The target is a PRD domain-containing protein: MNDMGEQVTEIGELADRMLAQVYALLSEHHIIPNAVQEQMLTSHVRAMAHRSVTGEPLPEVDASLFDEISAESMALARDIVAAFGNLPEEEAWLLSVHFEVAKDNL

The starting binder is a nanobody, numbered sequentially along its chain: EVQLVESGGGLVQPGGSLRLSCAASGFTLEYAAVSWVRQAPGKGLEWIGRITLFYGIKYNPSLKSLVTISRDNSKNTLYLQMNSLRAEDTATYYCARSRRRPDDYDYWGQGTTVTVSS

Every structure and every effect on binding described here comes from computation, not from experiment.

Introduced into the starting nanobody, Ala32 to Ser is predicted to impair binding. Ala32, in CDR1, only grazes the target's Leu65. Serine adds a hydroxyl that may suit this nonpolar neighbor poorly, but the variant cannot be placed reliably on the target, so the cause is uncertain. The start remains the working design.

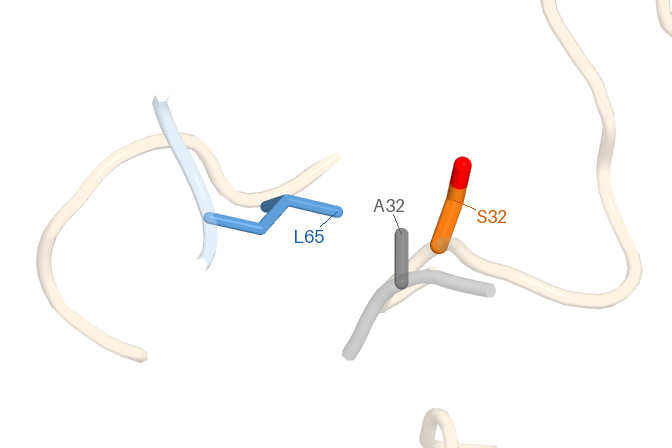
Ala32 to Ser beside the target's Leu65, with the old side chain in gray, the new one in orange and the target in blue. Dashes in these pictures mark polar contacts in a single prediction; only those that persist from model to model count as bonds in the text.

The next variant pairs Ala32 to Ser with Lys58 to Asp, and it is modelled as a tighter binder than the working design. Ser32 grazes the target's Leu65 just as alanine does, and binder position 58, in CDR2, makes no consistent contact with either charge. Elsewhere, the binder's Tyr31 gains a hydrogen bond to the target's Arg51. Since Ser32 alone is unfavorable, Asp58 appears to make the difference in this background, perhaps through overall charge or loop positioning. Both swaps enter the working design.

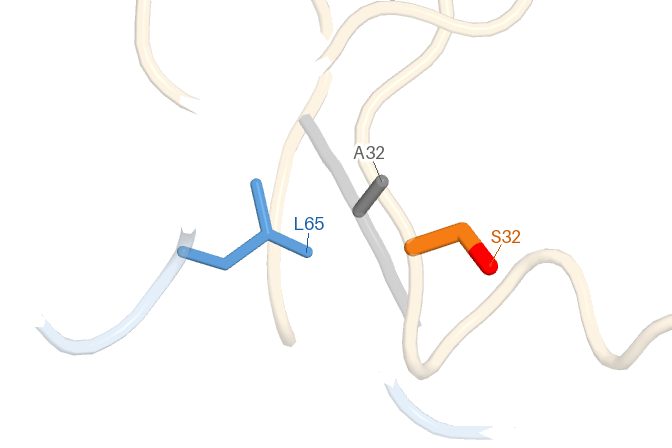
Ala32 to Ser in the paired variant, with the target's Leu65.

Leu53 to Gln together with Tyr55 to Arg is predicted to weaken binding greatly. In CDR2, Leu53 rests against the target's Leu65, Phe66 and Val97, while Tyr55 lies against its Met40, Val97, His98 and Val101 and hydrogen bonds to His98. The variant has no dependable pose. Polar and charged side chains probably suit this largely hydrophobic helical surface badly, though the two swaps cannot be judged separately.

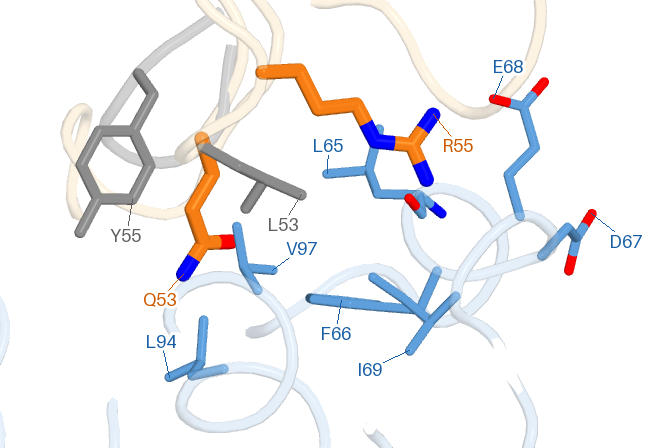
Leu53 to Gln and Tyr55 to Arg, laid onto the working design's pose near the target's Leu65, Phe66, Leu94 and Val97.

With Tyr31 to Val, computed binding worsens sharply. Tyr31, in CDR1, does two jobs: its ring packs against the target's Pro59 and Leu94, and it hydrogen bonds to the target's Arg51. The valine variant finds no convincing position. A short, branched side chain probably cannot span the same space, and valine has no hydroxyl to offer.

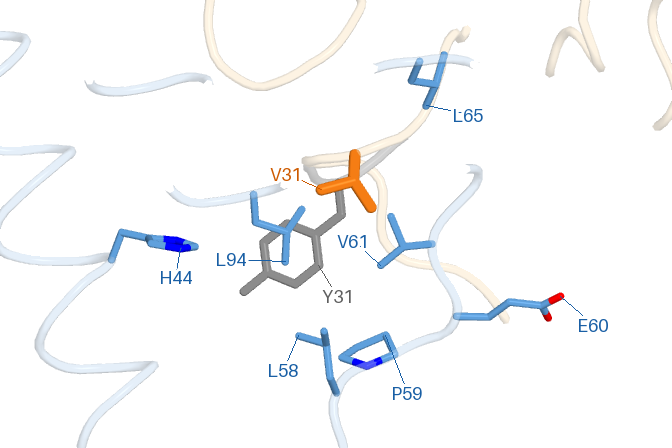
Tyr31 to Val among the target's His44, Leu58, Pro59 and Leu94.

Under Tyr31 to Asp, the interface is expected to become much weaker. Aspartate could in principle pair with the target's Arg51, but no reliable complex emerges to support that idea. It is far shorter than tyrosine, and it would put a charge where the ring meets the target's nonpolar Pro59 and Leu94, a likely penalty.

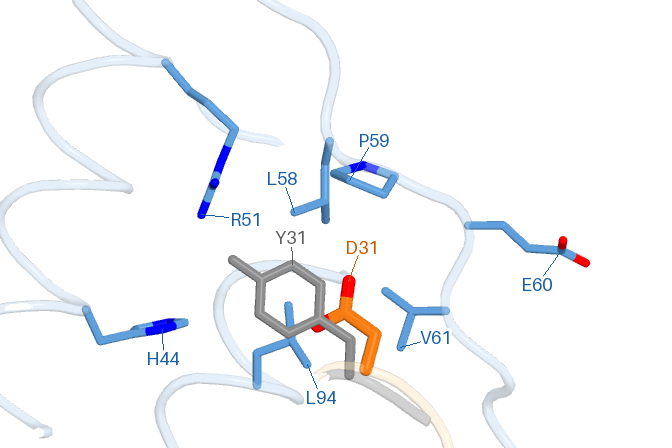
Tyr31 to Asp, overlaid on the working design's pose with the target's Arg51, Pro59, Glu60 and Leu94.

Think of Ala33 to Gly as a large predicted downgrade. This CDR1 alanine merely brushes the target's Leu65, yet without its methyl group the binder has no well-defined placement. So light a contact does not explain the loss. Glycine allows more backbone freedom and may loosen the loop that presents Tyr31.

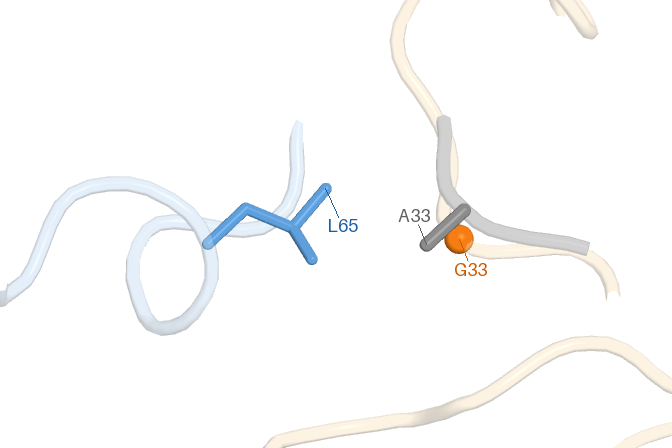
Ala33 to Gly, laid onto the working design's pose beside the target's Leu65.

Swapped into the working design, Tyr55 to Asn severely impairs modelled binding. The tyrosine covers the target's Met40, Val97, His98 and Val101 and hydrogen bonds to that histidine, whereas the variant's contacts cannot be assigned with confidence. Asparagine can also form hydrogen bonds, but it probably lacks the reach and broad surface that this patch calls for.

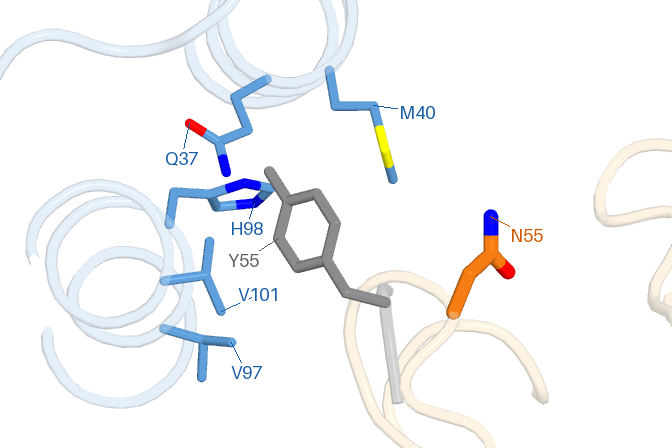
Tyr55 to Asn, overlaid on the working design's pose with the target's Gln37, Met40, Val97, His98 and Val101.

Tyr31 to Phe is evaluated next, and the result is a looser predicted binder than the working design. Phenylalanine keeps the packing against the target's Pro59 and Leu94 and also meets its Leu58, but the hydrogen bond to its Arg51 disappears. Because the two side chains differ only by a hydroxyl, the comparison suggests that the ring seats the residue and the hydroxyl adds a useful polar link. Tyr31 stays.

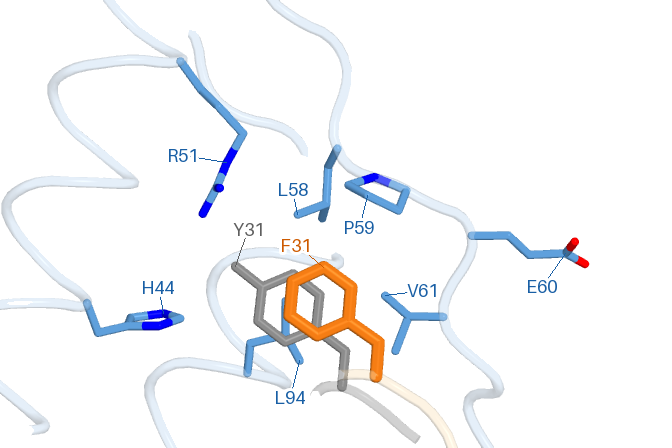
Tyr31 to Phe with the target's Arg51, Leu58, Pro59 and Leu94.

Arg97 to Phe combined with Arg100 to Tyr is predicted to weaken binding by a wide margin. Both arginines belong to CDR3. Arg97 forms a salt bridge with the target's Glu60, while Arg100 lies against its Ser64 and Asp67 and forms a salt bridge with the latter. No trustworthy pose results for the variant. Neutral aromatic rings cannot replace ion pairs along this acidic stretch, which plausibly explains the joint effect.

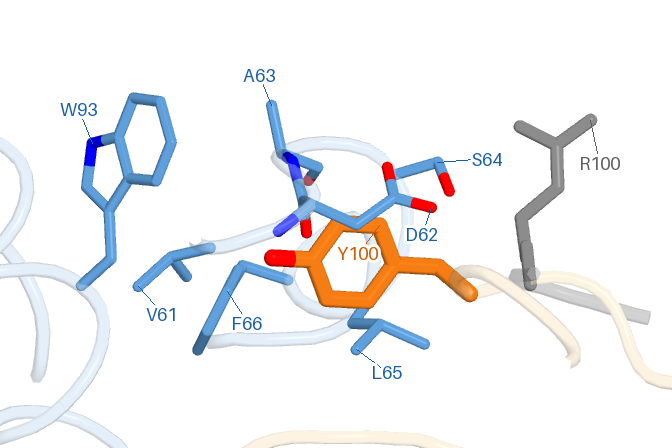
Arg100 to Tyr, laid onto the working design's pose near the target's Asp62, Ser64, Leu65 and Phe66.

For Glu30 to Tyr with Phe54 to Asn, the computed consequence is much worse binding. Glu30, in CDR1, only skims the target's Met40, but Phe54, in CDR2, nestles among its His44, Leu94, Val97 and His98. How the new side chains would sit is unresolved. Losing a well-packed ring to a small amide is a likely cause, although the bulkier residue at binder position 30 could contribute.

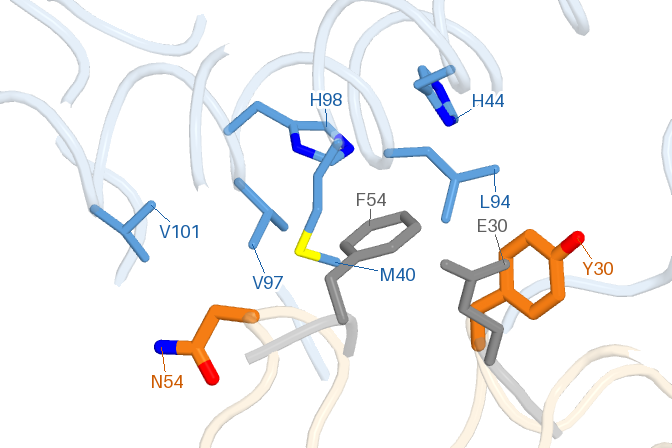
Glu30 to Tyr and Phe54 to Asn, overlaid on the working design's pose with the target's Met40, His44, Leu94, Val97 and His98.

Under Phe54 to Tyr, the modelled interface becomes far weaker. This swap keeps the ring and adds only a hydroxyl, yet the binder no longer settles convincingly on the target. The space among the target's His44, Leu94, Val97 and His98 may be too tight for the extra oxygen, or may bury it without a suitable partner. A hydroxyl is thus favored at binder position 31 and disfavored at 54.

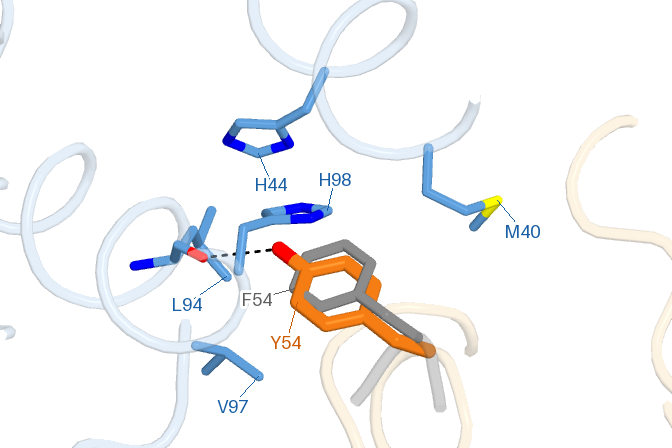
Phe54 to Tyr among the target's Met40, His44, Leu94, Val97 and His98.

Think of Tyr31 to Gly plus Ser32 to Ala as a steep downgrade in predicted binding. Glycine removes the whole side chain that engages the target's Arg51, Pro59 and Leu94, while alanine restores the starting residue at the fringe of its Leu65. The bound arrangement is uncertain. The other swaps of Tyr31 make the missing tyrosine the likelier cause, but this pair does not isolate it.

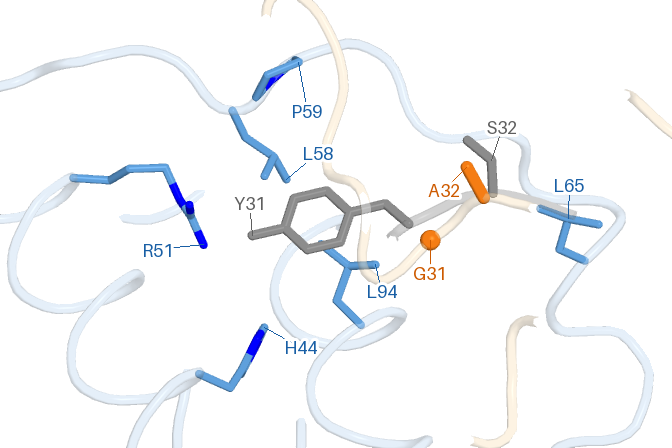
Tyr31 to Gly and Ser32 to Ala with the target's Arg51, Pro59, Leu65 and Leu94.

Placed together in the working design, Phe54 to Tyr and Arg99 to Gly are predicted to impair binding severely. Phe54 normally packs among the target's His44, Leu94, Val97 and His98, and Arg99, in CDR3, lightly touches its Asp62, Ser64 and Leu65. Neither replacement can be positioned reliably. Tyr54 alone already causes a large loss, so this variant says little about the glycine.

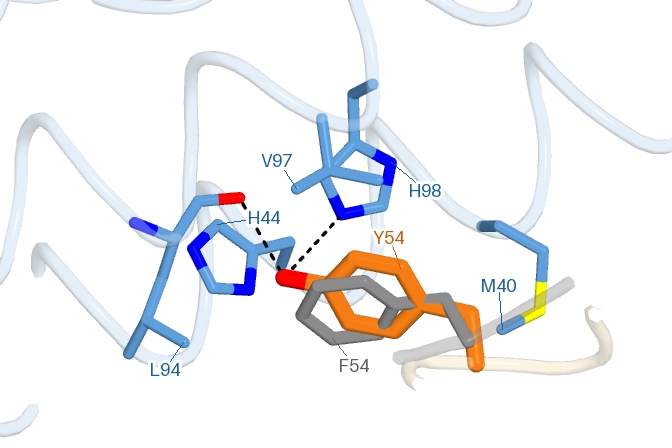
Phe54 to Tyr in the paired variant, with the target's His44, Leu94, Val97 and His98.

The next variant carries Tyr31 to Trp and Ala33 to Leu, and it is modelled as a much looser binder than the working design. Both swaps enlarge CDR1 side chains, one facing the target's Arg51, Pro59 and Leu94 and the other just reaching its Leu65. Crowding and the loss of the tyrosine hydroxyl are reasonable explanations, but there is no credible pose to check them against, and neither swap is tested alone.

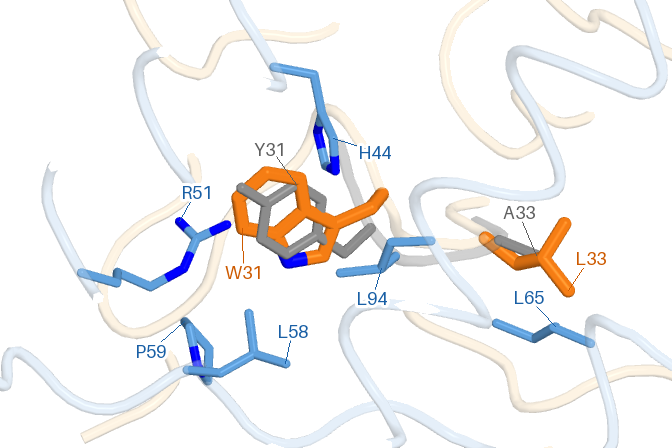
Tyr31 to Trp and Ala33 to Leu with the target's Arg51, Pro59, Leu65 and Leu94.

In the calculations, Arg97 to Lys weakens binding greatly. The binder's arginine forms a salt bridge with the target's Glu60, whereas lysine holds no lasting contact despite its equal charge. The effect spreads: Tyr31 loses its hydrogen bond to the target's Arg51, and Arg100 stops packing against the target's Ser64 and Asp67. Arginine's longer reach and flat guanidinium group may help hold both CDR1 and CDR3 in register with the target.

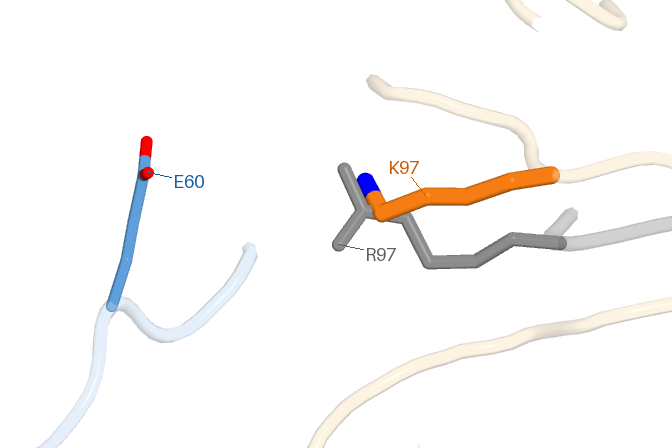
Arg97 to Lys with the target's Glu60.

With Ala33 to Val, predicted binding worsens. Valine grazes the target's Leu65 just as alanine does, while Tyr31 loses its hydrogen bond to the target's Arg51 and Tyr55 loses its packing against the target's Val97. The branched side chain may nudge the binding loops out of place. With glycine also unfavorable, alanine seems the best-fitting size tried here, and it stays.

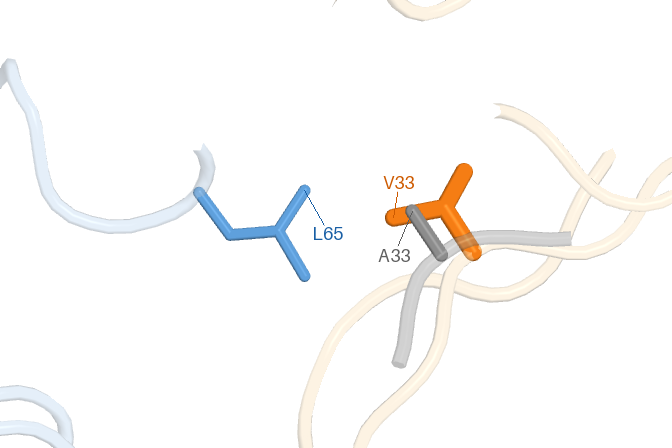
Ala33 to Val beside the target's Leu65.

Under Tyr31 to Leu, the interface is expected to become far weaker. Leucine is hydrophobic enough for the target's Pro59 and Leu94, but it is not flat and its side chain cannot hydrogen bond to the target's Arg51. The variant lacks a clear binding mode. Set beside the milder loss with phenylalanine, this suggests that ring shape matters beyond hydrophobicity alone.

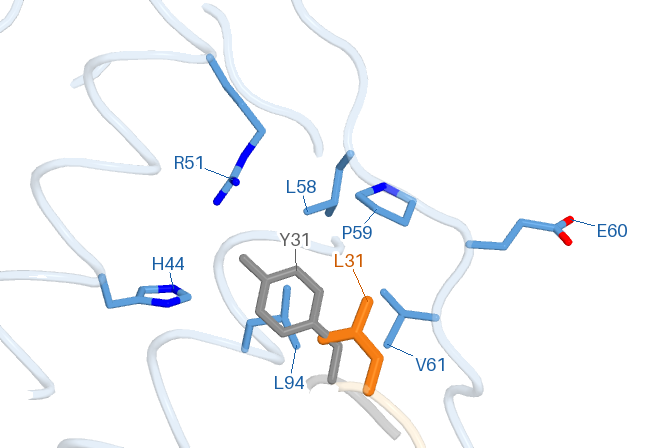
Tyr31 to Leu with the target's His44, Arg51, Pro59 and Leu94.

Think of Leu29 to Val as a predicted upgrade to binding. Neither side chain at this CDR1 position keeps contact with the target, so the contacts do not explain the gain. This residue commonly points into the body of a nanobody, and a smaller one might let the loop sit more favorably. Val29 joins the working design.

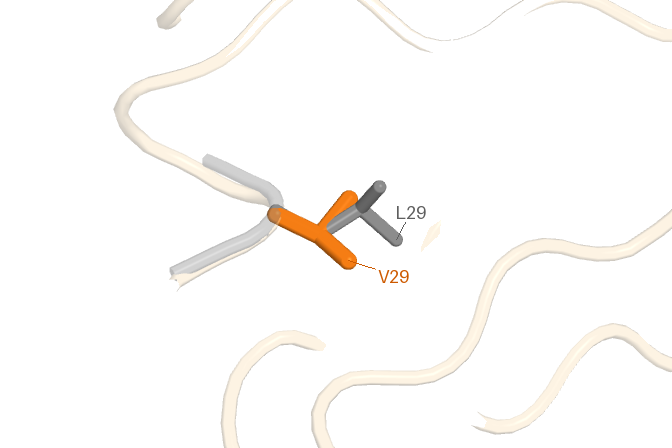
Leu29 to Val, with no target residue close enough to be drawn.

Swapped into this updated working design, Tyr31 to Thr strongly impairs computed binding. Threonine still touches the target's Leu94 but gives up the packing against its Pro59 and the hydrogen bond to its Arg51. The binder's Arg100 also loses a backbone hydrogen bond to the target's Ser64. A hydroxyl on so short a side chain apparently cannot stand in for one at the tip of a ring, and Tyr31 is kept.

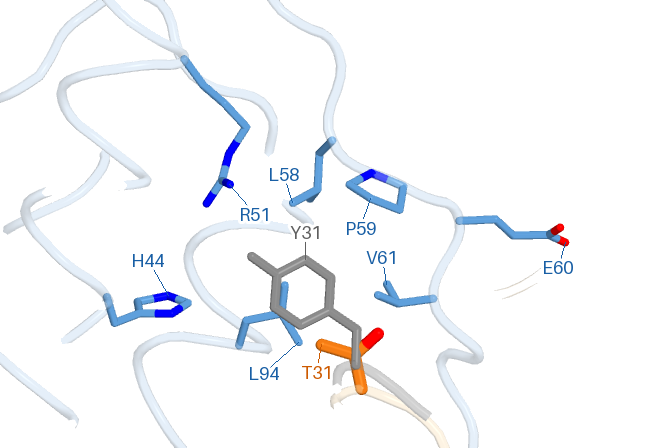
Tyr31 to Thr with the target's His44, Arg51, Pro59 and Leu94.

The best design overall carries Leu29 to Val, Ala32 to Ser and Lys58 to Asp. It is predicted to bind far better than the start, with moderate confidence in its modelled interface.

Its sequence is: EVQLVESGGGLVQPGGSLRLSCAASGFTVEYSAVSWVRQAPGKGLEWIGRITLFYGIDYNPSLKSLVTISRDNSKNTLYLQMNSLRAEDTATYYCARSRRRPDDYDYWGQGTTVTVSS

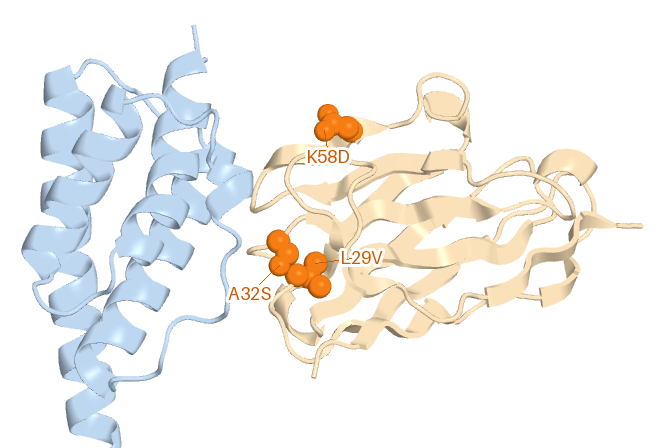
The whole final complex, with the target in pale blue, the binder in pale orange and the side chains that differ from the start as orange spheres.

Against this target, the predictions favor an aromatic and hydrophobic center flanked by arginines. Binder position 31 prefers tyrosine, whose ring meets the target's Pro59 and Leu94 while it hydrogen bonds to the target's Arg51. Position 54 prefers phenylalanine, without a hydroxyl, among the target's His44, Leu94, Val97 and His98. Position 55 prefers tyrosine, spread across the target's Gln37, Met40, Val97, His98 and Val101 with a hydrogen bond to the histidine. Leu53 adds nonpolar packing against the target's Leu65 and Phe66. In CDR3, position 97 favors arginine even over lysine for pairing with the target's Glu60, and Arg100 lies along the target's Ser64, Asp67 and Glu68, forming its salt bridge with Glu68 in the final model. The case for Leu53 and Arg100 is less direct, since each is changed only alongside another swap.

Around these residues, the predictions favor alanine at binder position 33, valine at 29, and aspartate at 58 in company with serine at 32, all with little or no direct contact. They argue against shrinking the aromatic residues, putting polar or charged groups in place of the hydrophobic ones, and trading the contacting arginines for neutral rings. Even swaps that look conservative, such as Tyr31 to Phe, Phe54 to Tyr and Arg97 to Lys, are predicted to cost binding.